The target is a DUF397 domain-containing protein from Nocardia, possibly just one domain of it. Its site is a helical stretch and nearby loops, where acidic side chains lie among hydrophobic ones.

Target sequence: MRSKWFKSSFSGSEHTCVEVRFAGDLVLVRDSKYLRDASNDPAAQPVIEVAAELWQVFLDLATGVEQGVFDGVPSVEVKGDGRVVLRAEDGTVLAYTSGEWDAFIAGIRSAEFCLVA

Starting minibinder, 94 residues: QKVDREEFLRKMSEVMKKFEAAKAAGAGAAAIRELMKELRKVYENAARKLRAYERSLRGRGTRRERRAARKQLKHARIGERYQYQKNLRKLRSQ

In silico complex, binder last:
């Protein structure tokens, strides 16, 4: 059975968060708030795909354990106002508030997003 | 034939467990150097398997299938090198 979309336990009951799905050779990342805007087309929801082999690199970039650019790994940009922007190699962009991102980081540090077969 | 990410990570973890035990026992520089050699062997063996897998793709499957497998190989090389360098940095910090 394929895994379902999930979020950090530190997100609580928040309506908006970083959502992650383990899909075999890929890890998928999306923004739960995309569909809150009724004008957004569900079929066009942006999803960043990260190869399973590269997932730990992304997690390390997200937490600041690692810095730099890695082919196939989304960039993580923290804006001056605390917002965070993820940019995939294919141009897909996801943006998060500081609160959404802090919950994601807390989840990473609690080993909630480890890719274990 | 597939890239065996789990085997690679398991073998890396085995070396890192030895490192933690050696560190707890107060092991000196010579013991750490031997663990660095062991870590390198795990990485080099995995890289050799990826090259063998890449060679096995020649003339097999559809063009789309070969392209997908080569993309997986590219990502696997990046991931294996990253994990090796990350573990090596931990050993060197002793």
């Amino acid at each position: 059975m394929r895994s379902k979309w999930f979020k950090s336990s530190f997100s609580g009951s928040e309506h908006t968060c970083v959502e992650v799905r383990f899909a075999g050779d890929l890890v998928l990342v999306r923004d739960s708030k995309y569909l809150r805007d009724a004008s957004n087309d569900p079929a066009a929801q942006p999803v960043i795909e990260v190869a399973a082999e590269l997932w730990q690199v992304f997690l390390d970039l997200a937490t600041g354990v690692e810095q730099g650019v890695f082919d196939g790994v989304p960039s993580v940009e923290v804006k001056g106002d605390g917002r965070v922007v993820l940019r995939a190699e294919d141009g897909t962009v996801l943006a998060y508030t500081s609160g959404e991102w802090d919950a994601f980081i807390a989840g990473i540090r609690s080993a909630e997003f480890c890719l274990v077969a | 034939q597939k890239v065996d990410r789990e085997e690679f990570l398991r073998k890396m973890s085995e070396v890192m467990k030895k490192f933690e035990a050696a560190k707890a026992a107060g092991a000196g520089a010579a013991a750490i150097r031997e663990l660095m050699k062991e870590l390198r062997k795990v990485y080099e063996n995995a890289a050799r398997k990826l090259r063998a897998y890449e060679r096995s793709l020649r003339g097999r499957g559809t063009r789309r299938e070969r392209r997908a497998a080569r993309k997986q190989l590219k990502h696997a090389r990046i991931g294996e090198r990253y994990q090796y360098q990350k573990n090596l940095r931990k050993l060197r910090s002793q």

At the outset, binder helix 3 lies against target Leu54 and Val57 and reaches the acidic Asp60 and Glu66, while binder helix 1 touches target Ala52, Glu53 and Ala117. Every structure and outcome here is a computed view of the interface, not a laboratory result. Substitutions are always in the binder, and each candidate is built on and compared with the running best, initially the starting design.

## Candidate 1

Problem: Ile78, in helix 3, rests against target Leu54 and Asp71. Does Ile78Val damage binding?

Solution: It does; predicted binding suffers, so Ile78 stays. Valine keeps Leu54 but loses Asp71, probably because it is shorter.

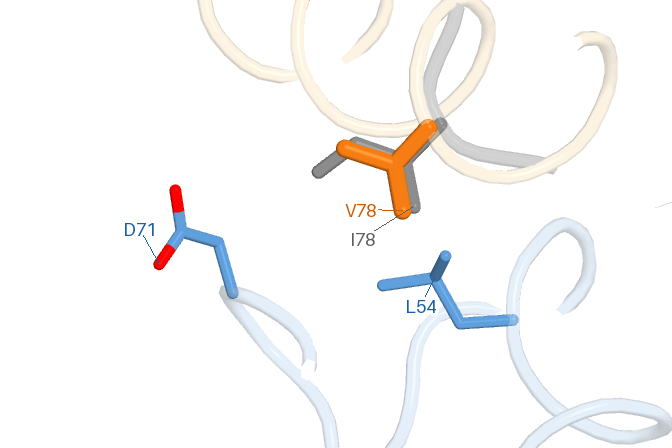
Ile78Val beside target Leu54 and Asp71, with the old side chain gray, the new one orange and target residues blue. Each close-up shows one of several predicted models, with close polar atoms joined by dashes; only those that persist from model to model count as bonds in the text.

## Candidate 2

Problem: Ser13, in helix 1, has no lasting contact with the target. Does Ser13Ala help, hurt or do neither?

Solution: Neither, as modelled, and it is not kept. Alanine finds no steady partner either.

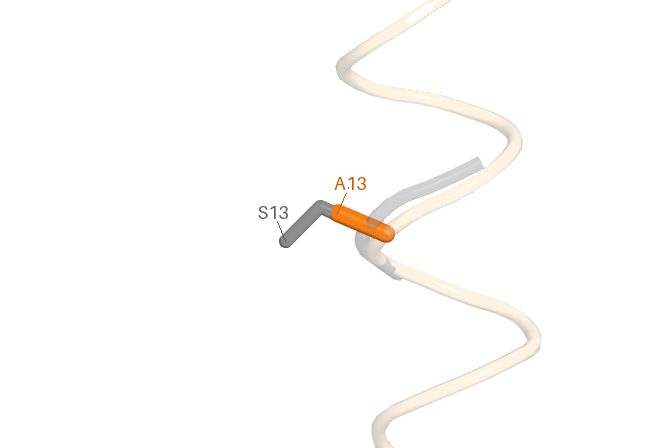
Ser13Ala, with no target residue near enough to draw.

## Candidate 3

Problem: Gly61 sits in a binder loop away from the interface. Does Gly61Ser reduce affinity?

Solution: No, predicted affinity seems steady. Serine also stays clear of the target, and the running best is unchanged.

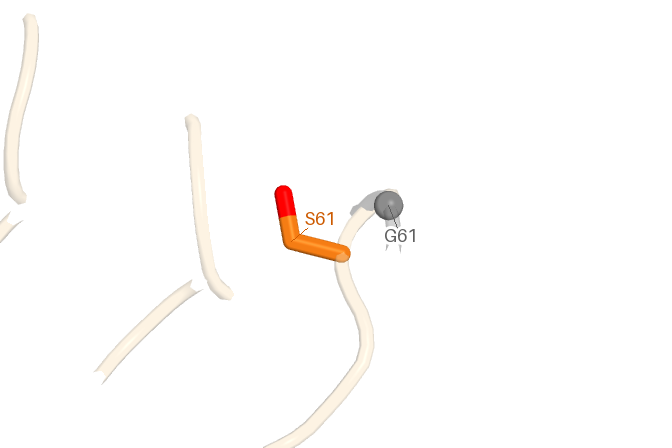
Gly61Ser, with no target residue in range.

## Candidate 4

Problem: Tyr82, in helix 3, nestles among target Val57, Asp60, Glu66 and Phe70 and hydrogen-bonds to Asp60. Would Tyr82Glu tighten or loosen the grip?

Solution: Loosen it greatly, the prediction says, so Tyr82 stays. No reliable bound arrangement emerges. Losing the ring likely removes important packing, and nearby acids may repel the glutamate.

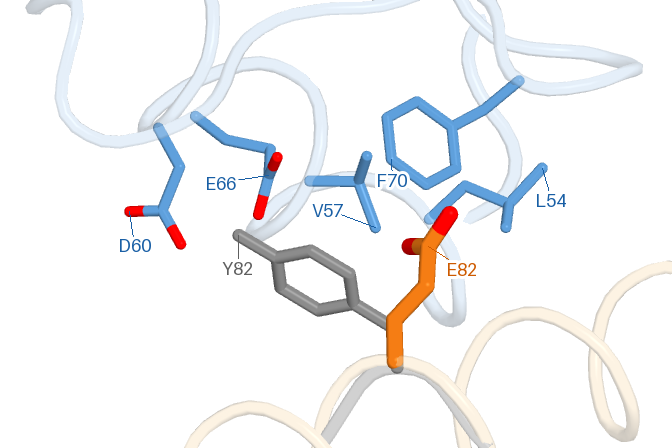
Tyr82Glu overlaid on the earlier pose, near target Val57, Asp60, Glu66 and Phe70.

## Candidate 5

Problem: In helix 3, Gly79 grazes target Glu53 and Leu54, while Tyr82 fills the patch around target Val57 and Asp60. Good or bad for binding: Gly79Arg/Tyr82Ser?

Solution: Very bad, by prediction, and both are dropped. The binder cannot be placed with confidence. Losing tyrosine again could suffice, though arginine's share is unknown.

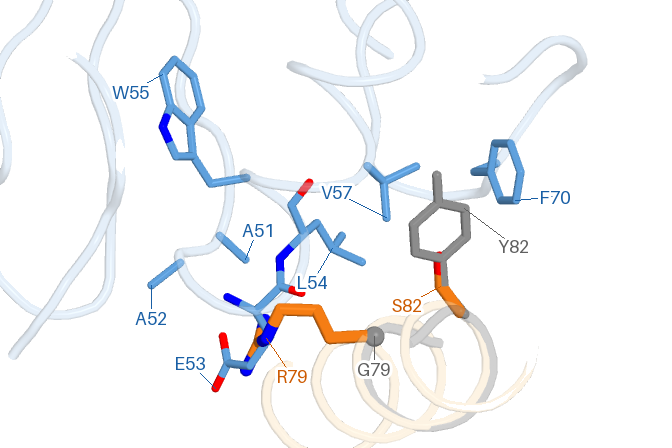
Gly79Arg/Tyr82Ser overlaid on the earlier pose, near target Glu53, Leu54, Val57 and Phe70.

## Candidate 6

Problem: Glu6, in helix 1, touches target Ala117; Glu65, in helix 3, has no regular target partner. Does Glu6Gln/Glu65Ala damage binding?

Solution: It doesn't; computed binding is stable, and neither is adopted. Gln6 still touches Ala117 and Ala65 remains unengaged, suggesting that neither charge matters much.

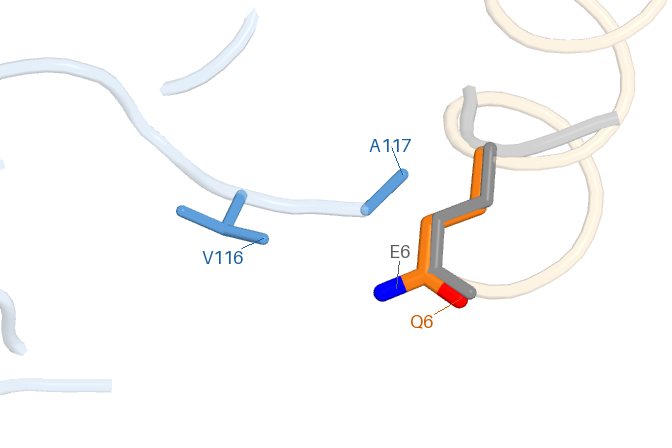
Glu6Gln beside target Val116 and Ala117.

## Candidate 7

Problem: Arg89, in helix 3, forms a salt bridge with target Glu66. Is Arg89Met helpful, harmful or neutral?

Solution: Harmful to predicted binding, so Arg89 stays. Uncharged methionine makes no lasting contact, and the missing bridge is the likely cost.

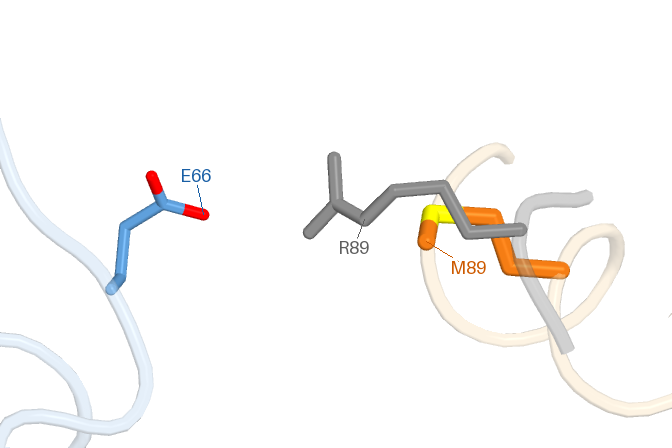
Arg89Met beside target Glu66.

## Candidate 8

Problem: In helix 3, Ile78 meets target Leu54 and Asp71, and Lys86 pairs with target Asp60. Does Ile78Phe/Lys86Arg reduce affinity?

Solution: No, predicted affinity increases, and this becomes the running best. Phe78 lies against target Leu54 and Phe70. Arg86 keeps the salt bridge and adds packing against target Gln56 and Asp60. An aromatic ring plausibly suits the hydrophobic patch, and arginine offers a broader charged surface, but neither can be credited alone.

Elsewhere, binder Arg5 gains a hydrogen bond to the target's Gly24 backbone and a salt bridge to its Asp25. Binder Tyr82 trades target Phe70 for Gln56, and binder Arg89 loses its bridge.

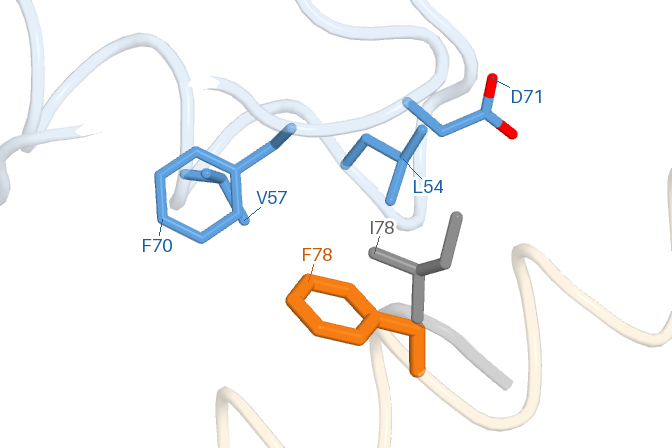
Ile78Phe among target Leu54, Val57, Phe70 and Asp71.

## Candidate 9

Problem: Gln72, in helix 3, only brushes target Asp25. Would Gln72Phe tighten or loosen the grip?

Solution: Tighten it, as modelled, so Phe72 joins the running best. The ring settles against target Glu53, which also gains a salt bridge from binder Arg5, while binder Phe78 leaves target Leu54. Closer engagement of Glu53 may explain the gain.

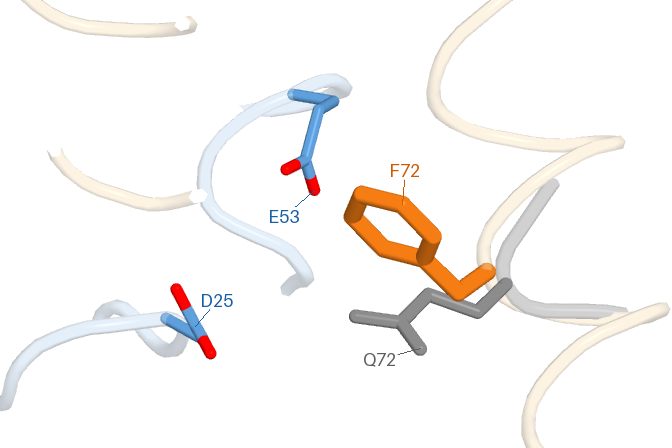
Gln72Phe beside target Asp25 and Glu53.

## Candidate 10

Problem: In helix 3, Phe78 touches target Phe70, and Tyr82 now hydrogen-bonds to both target Asp60 and Glu66. Good or bad for binding: Phe78Asp/Tyr82Phe?

Solution: Very bad, in the prediction, and the pair is discarded. No convincing complex forms. One change puts charge beside a hydrophobic ring and the other removes a hydrogen-bonding hydroxyl; either could be responsible.

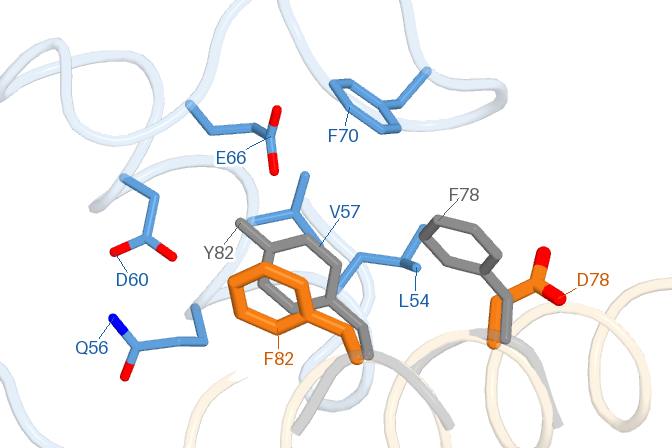
Phe78Asp/Tyr82Phe overlaid on the earlier pose, near target Leu54, Asp60, Glu66 and Phe70.

## Candidate 11

Problem: Arg5, in helix 1, forms salt bridges with target Asp25 and Glu53, hydrogen-bonds to the target's Gly24 backbone and leans on its Ala52 and Glu53. Does Arg5Phe damage binding?

Solution: It doesn't; predicted binding improves, and Phe5 is carried forward. It keeps the packing without the polar bonds. Binder Arg10 and Gln83 now reach target Val116 and Gln56 respectively, while binder Phe72 and Arg86 lose their packing against target Glu53 and Asp60. Salt bridges must compete with water, so burying a ring may be worth more here.

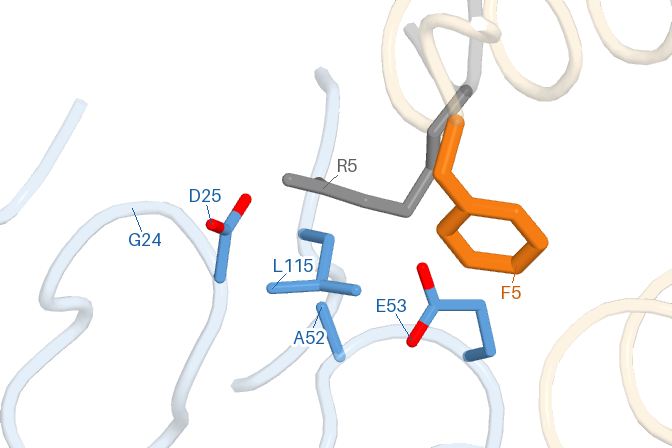
Arg5Phe among target Gly24, Asp25, Ala52, Glu53 and Leu115.

## Candidate 12

Problem: Ala76, in helix 3, sits against target Glu53. Does Ala76Leu help, hurt or do neither?

Solution: It hurts predicted binding badly, so Ala76 stays. The binder's placement becomes uncertain, leaving no contacts to explain why. Leucine's particular branched shape may fit poorly.

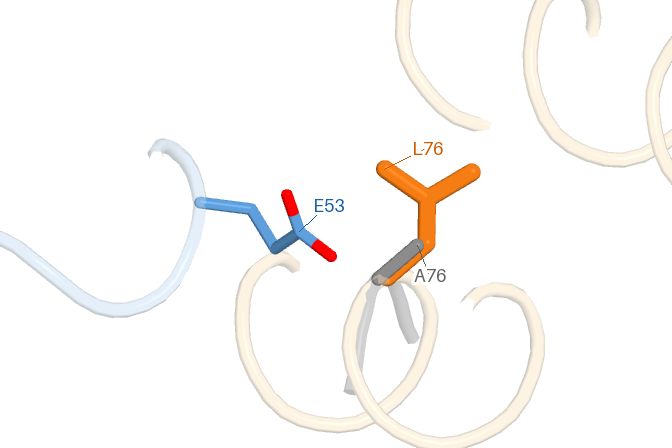
Ala76Leu beside target Glu53.

## Candidate 13

Problem: In helix 1, Arg10 rests on target Val116, and Lys17 has no steady target partner. Does Arg10Gln/Lys17Gln reduce affinity?

Solution: No, computed affinity seems steady, and the running best stands. Gln10 only skims Val116 and Gln17 stays unengaged, so the Arg10 contact appears to be minor.

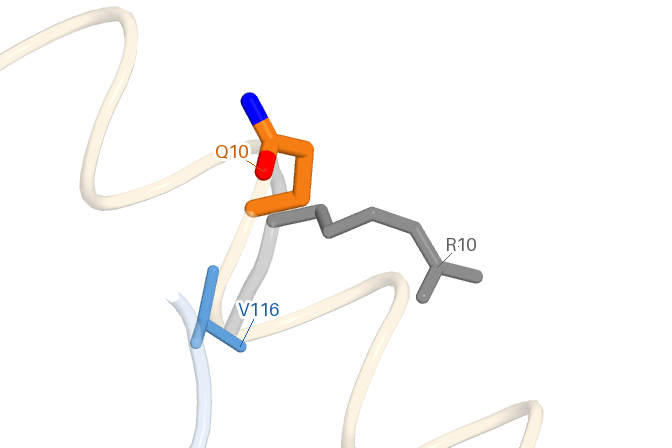
Arg10Gln beside target Val116.

## Candidate 14

Problem: In helix 3, Tyr82 and Arg86 both engage target Gln56 and Asp60, and the tyrosine also meets target Val57 and Glu66. Would Tyr82Lys/Arg86Gln tighten or loosen the grip?

Solution: Loosen it sharply, by prediction, and neither is kept. No dependable binding mode appears. Lysine's charge complements the acids, but apparently cannot make up for losing both the tyrosine and the arginine.

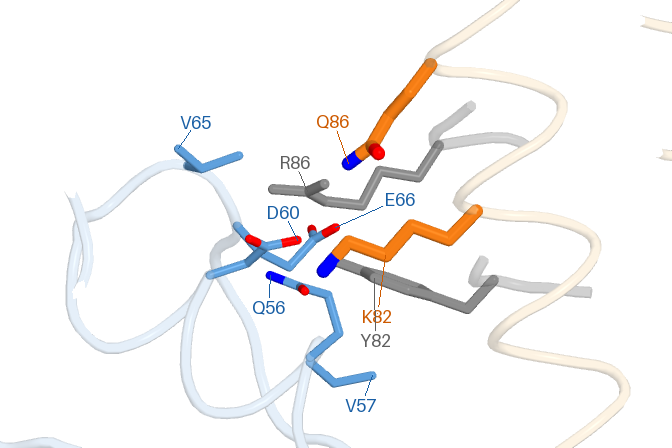
Tyr82Lys/Arg86Gln overlaid on the earlier pose, near target Gln56, Val57, Asp60 and Glu66.

## Candidate 15

Problem: In helix 3, Ala76 touches target Glu53, and Gln83 touches target Gln56. Good or bad for binding: Ala76Tyr/Gln83Leu?

Solution: Neither good nor bad, as modelled, so the running best holds. Both new residues keep those partners, while binder His75 and Arg86 add packing against target Asp71 and Asp60 respectively. Bulk alone therefore seems not to explain Ala76Leu, although Leu83 could be compensating here.

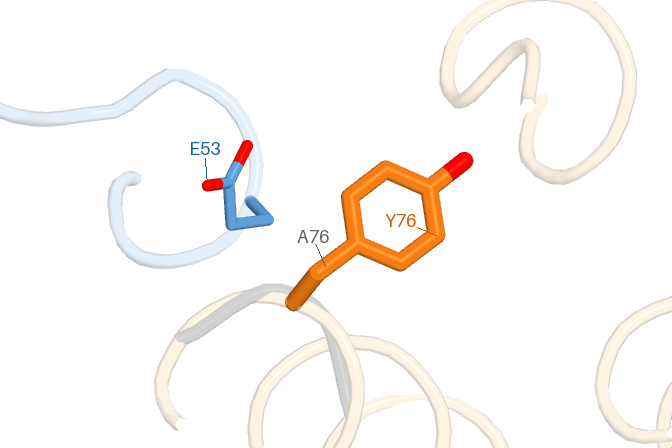
Ala76Tyr beside target Glu53.

## Candidate 16

Problem: Phe5, in helix 1, covers target Ala52 and Glu53; Arg86, in helix 3, touches target Gln56 and pairs with target Asp60. Does Phe5Lys/Arg86Lys damage binding?

Solution: It does; predicted binding suffers greatly, and both are rejected. Lys5 bridges to target Asp25 and keeps Glu53 but loses Ala52, while Lys86 retains only its salt bridge. Binder Phe78 regains target Leu54, but binder Arg10 and Tyr82 lose target Val116 and Gln56. Charge pairing seems a poor replacement for packing, though the two effects cannot be separated.

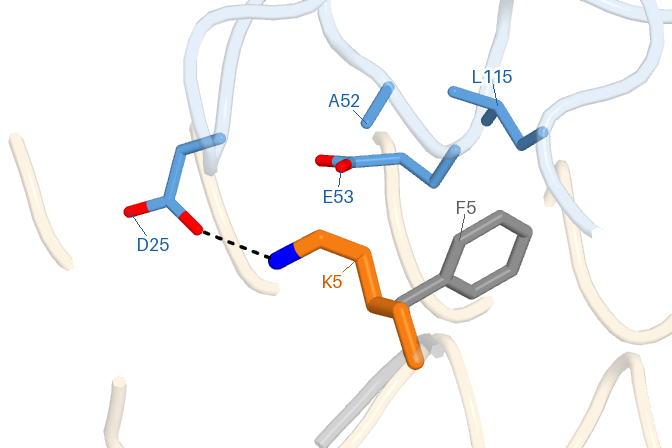
Phe5Lys among target Asp25, Ala52, Glu53 and Leu115.

## Candidate 17

Problem: Glu6, in helix 1, now just grazes target Val116. Is Glu6Lys helpful, harmful or neutral?

Solution: Neutral in the prediction, and it is not retained. Lys6 lies against Val116, and binder Lys2 gains a salt bridge with target Asp25. These added contacts are probably too peripheral to matter.

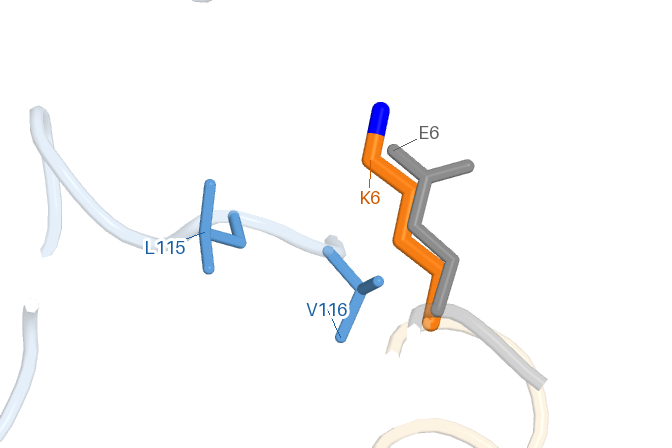
Glu6Lys beside target Leu115 and Val116.

## Candidate 18

Problem: Leu9, in helix 1, nestles against target Leu115 and Val116; Arg86, in helix 3, engages target Gln56 and Asp60. Does Leu9Phe/Arg86Met reduce affinity?

Solution: Yes, predicted affinity falls steeply, and the pair is dropped. The complex has no trustworthy arrangement. Methionine cannot form the salt bridge and phenylalanine may crowd its neighbours; either or both could matter.

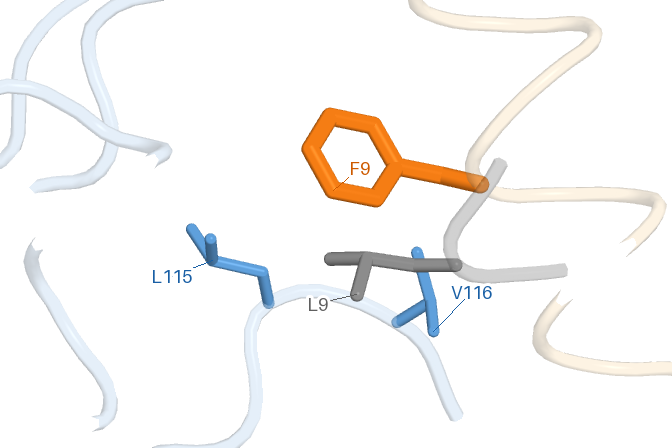
Leu9Phe overlaid on the earlier pose, near target Leu115 and Val116.

## The resulting design

The overall best carries Arg5Phe/Gln72Phe/Ile78Phe/Lys86Arg. It is predicted to bind far better than the start, with a confidently modelled interface.

Final sequence: QKVDFEEFLRKMSEVMKKFEAAKAAGAGAAAIRELMKELRKVYENAARKLRAYERSLRGRGTRRERRAARKFLKHARFGERYQYQRNLRKLRSQ

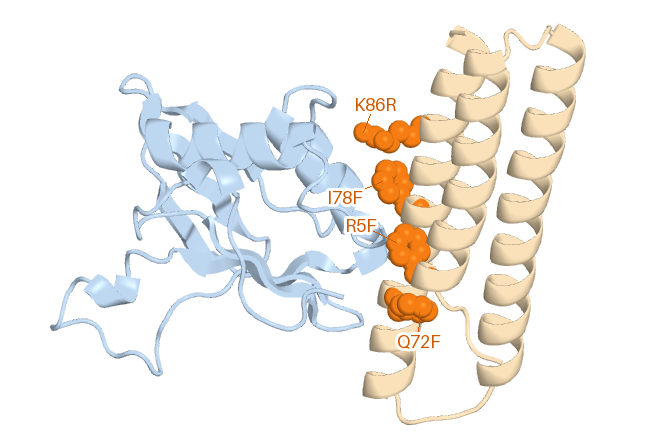
The final complex, with the target pale blue, the binder pale orange and side chains that differ from the start as orange spheres.

The predictions favor an interface centred on binder helix 3. Tyrosine at 82 lies against target Gln56 and Val57 and hydrogen-bonds to target Asp60 and Glu66, while arginine at 86 combines packing with a salt bridge to Asp60. Position 78 seems to suit a large hydrophobic side chain facing target Phe70. Phenylalanine is also favored at 72, although its contact does not persist in the final design. Binder Lys74 and His75 make polar bonds to target Asp71, but their importance is untested.

On helix 1, the predictions favor phenylalanine at 5 over target Ala52 and Glu53, with leucine retained at 9 against target Leu115 and Val116. Binder positions 6, 10, 13, 17, 61 and 65 tolerate the changes tried.

They argue against replacing binder Tyr82, shrinking position 78 or putting leucine at 76, and, from paired substitutions only, against giving up Arg86. Acidic as this site is, extra salt bridges alone do not ensure better predicted binding: it appears to prefer aromatic packing backed by well-placed polar bonds.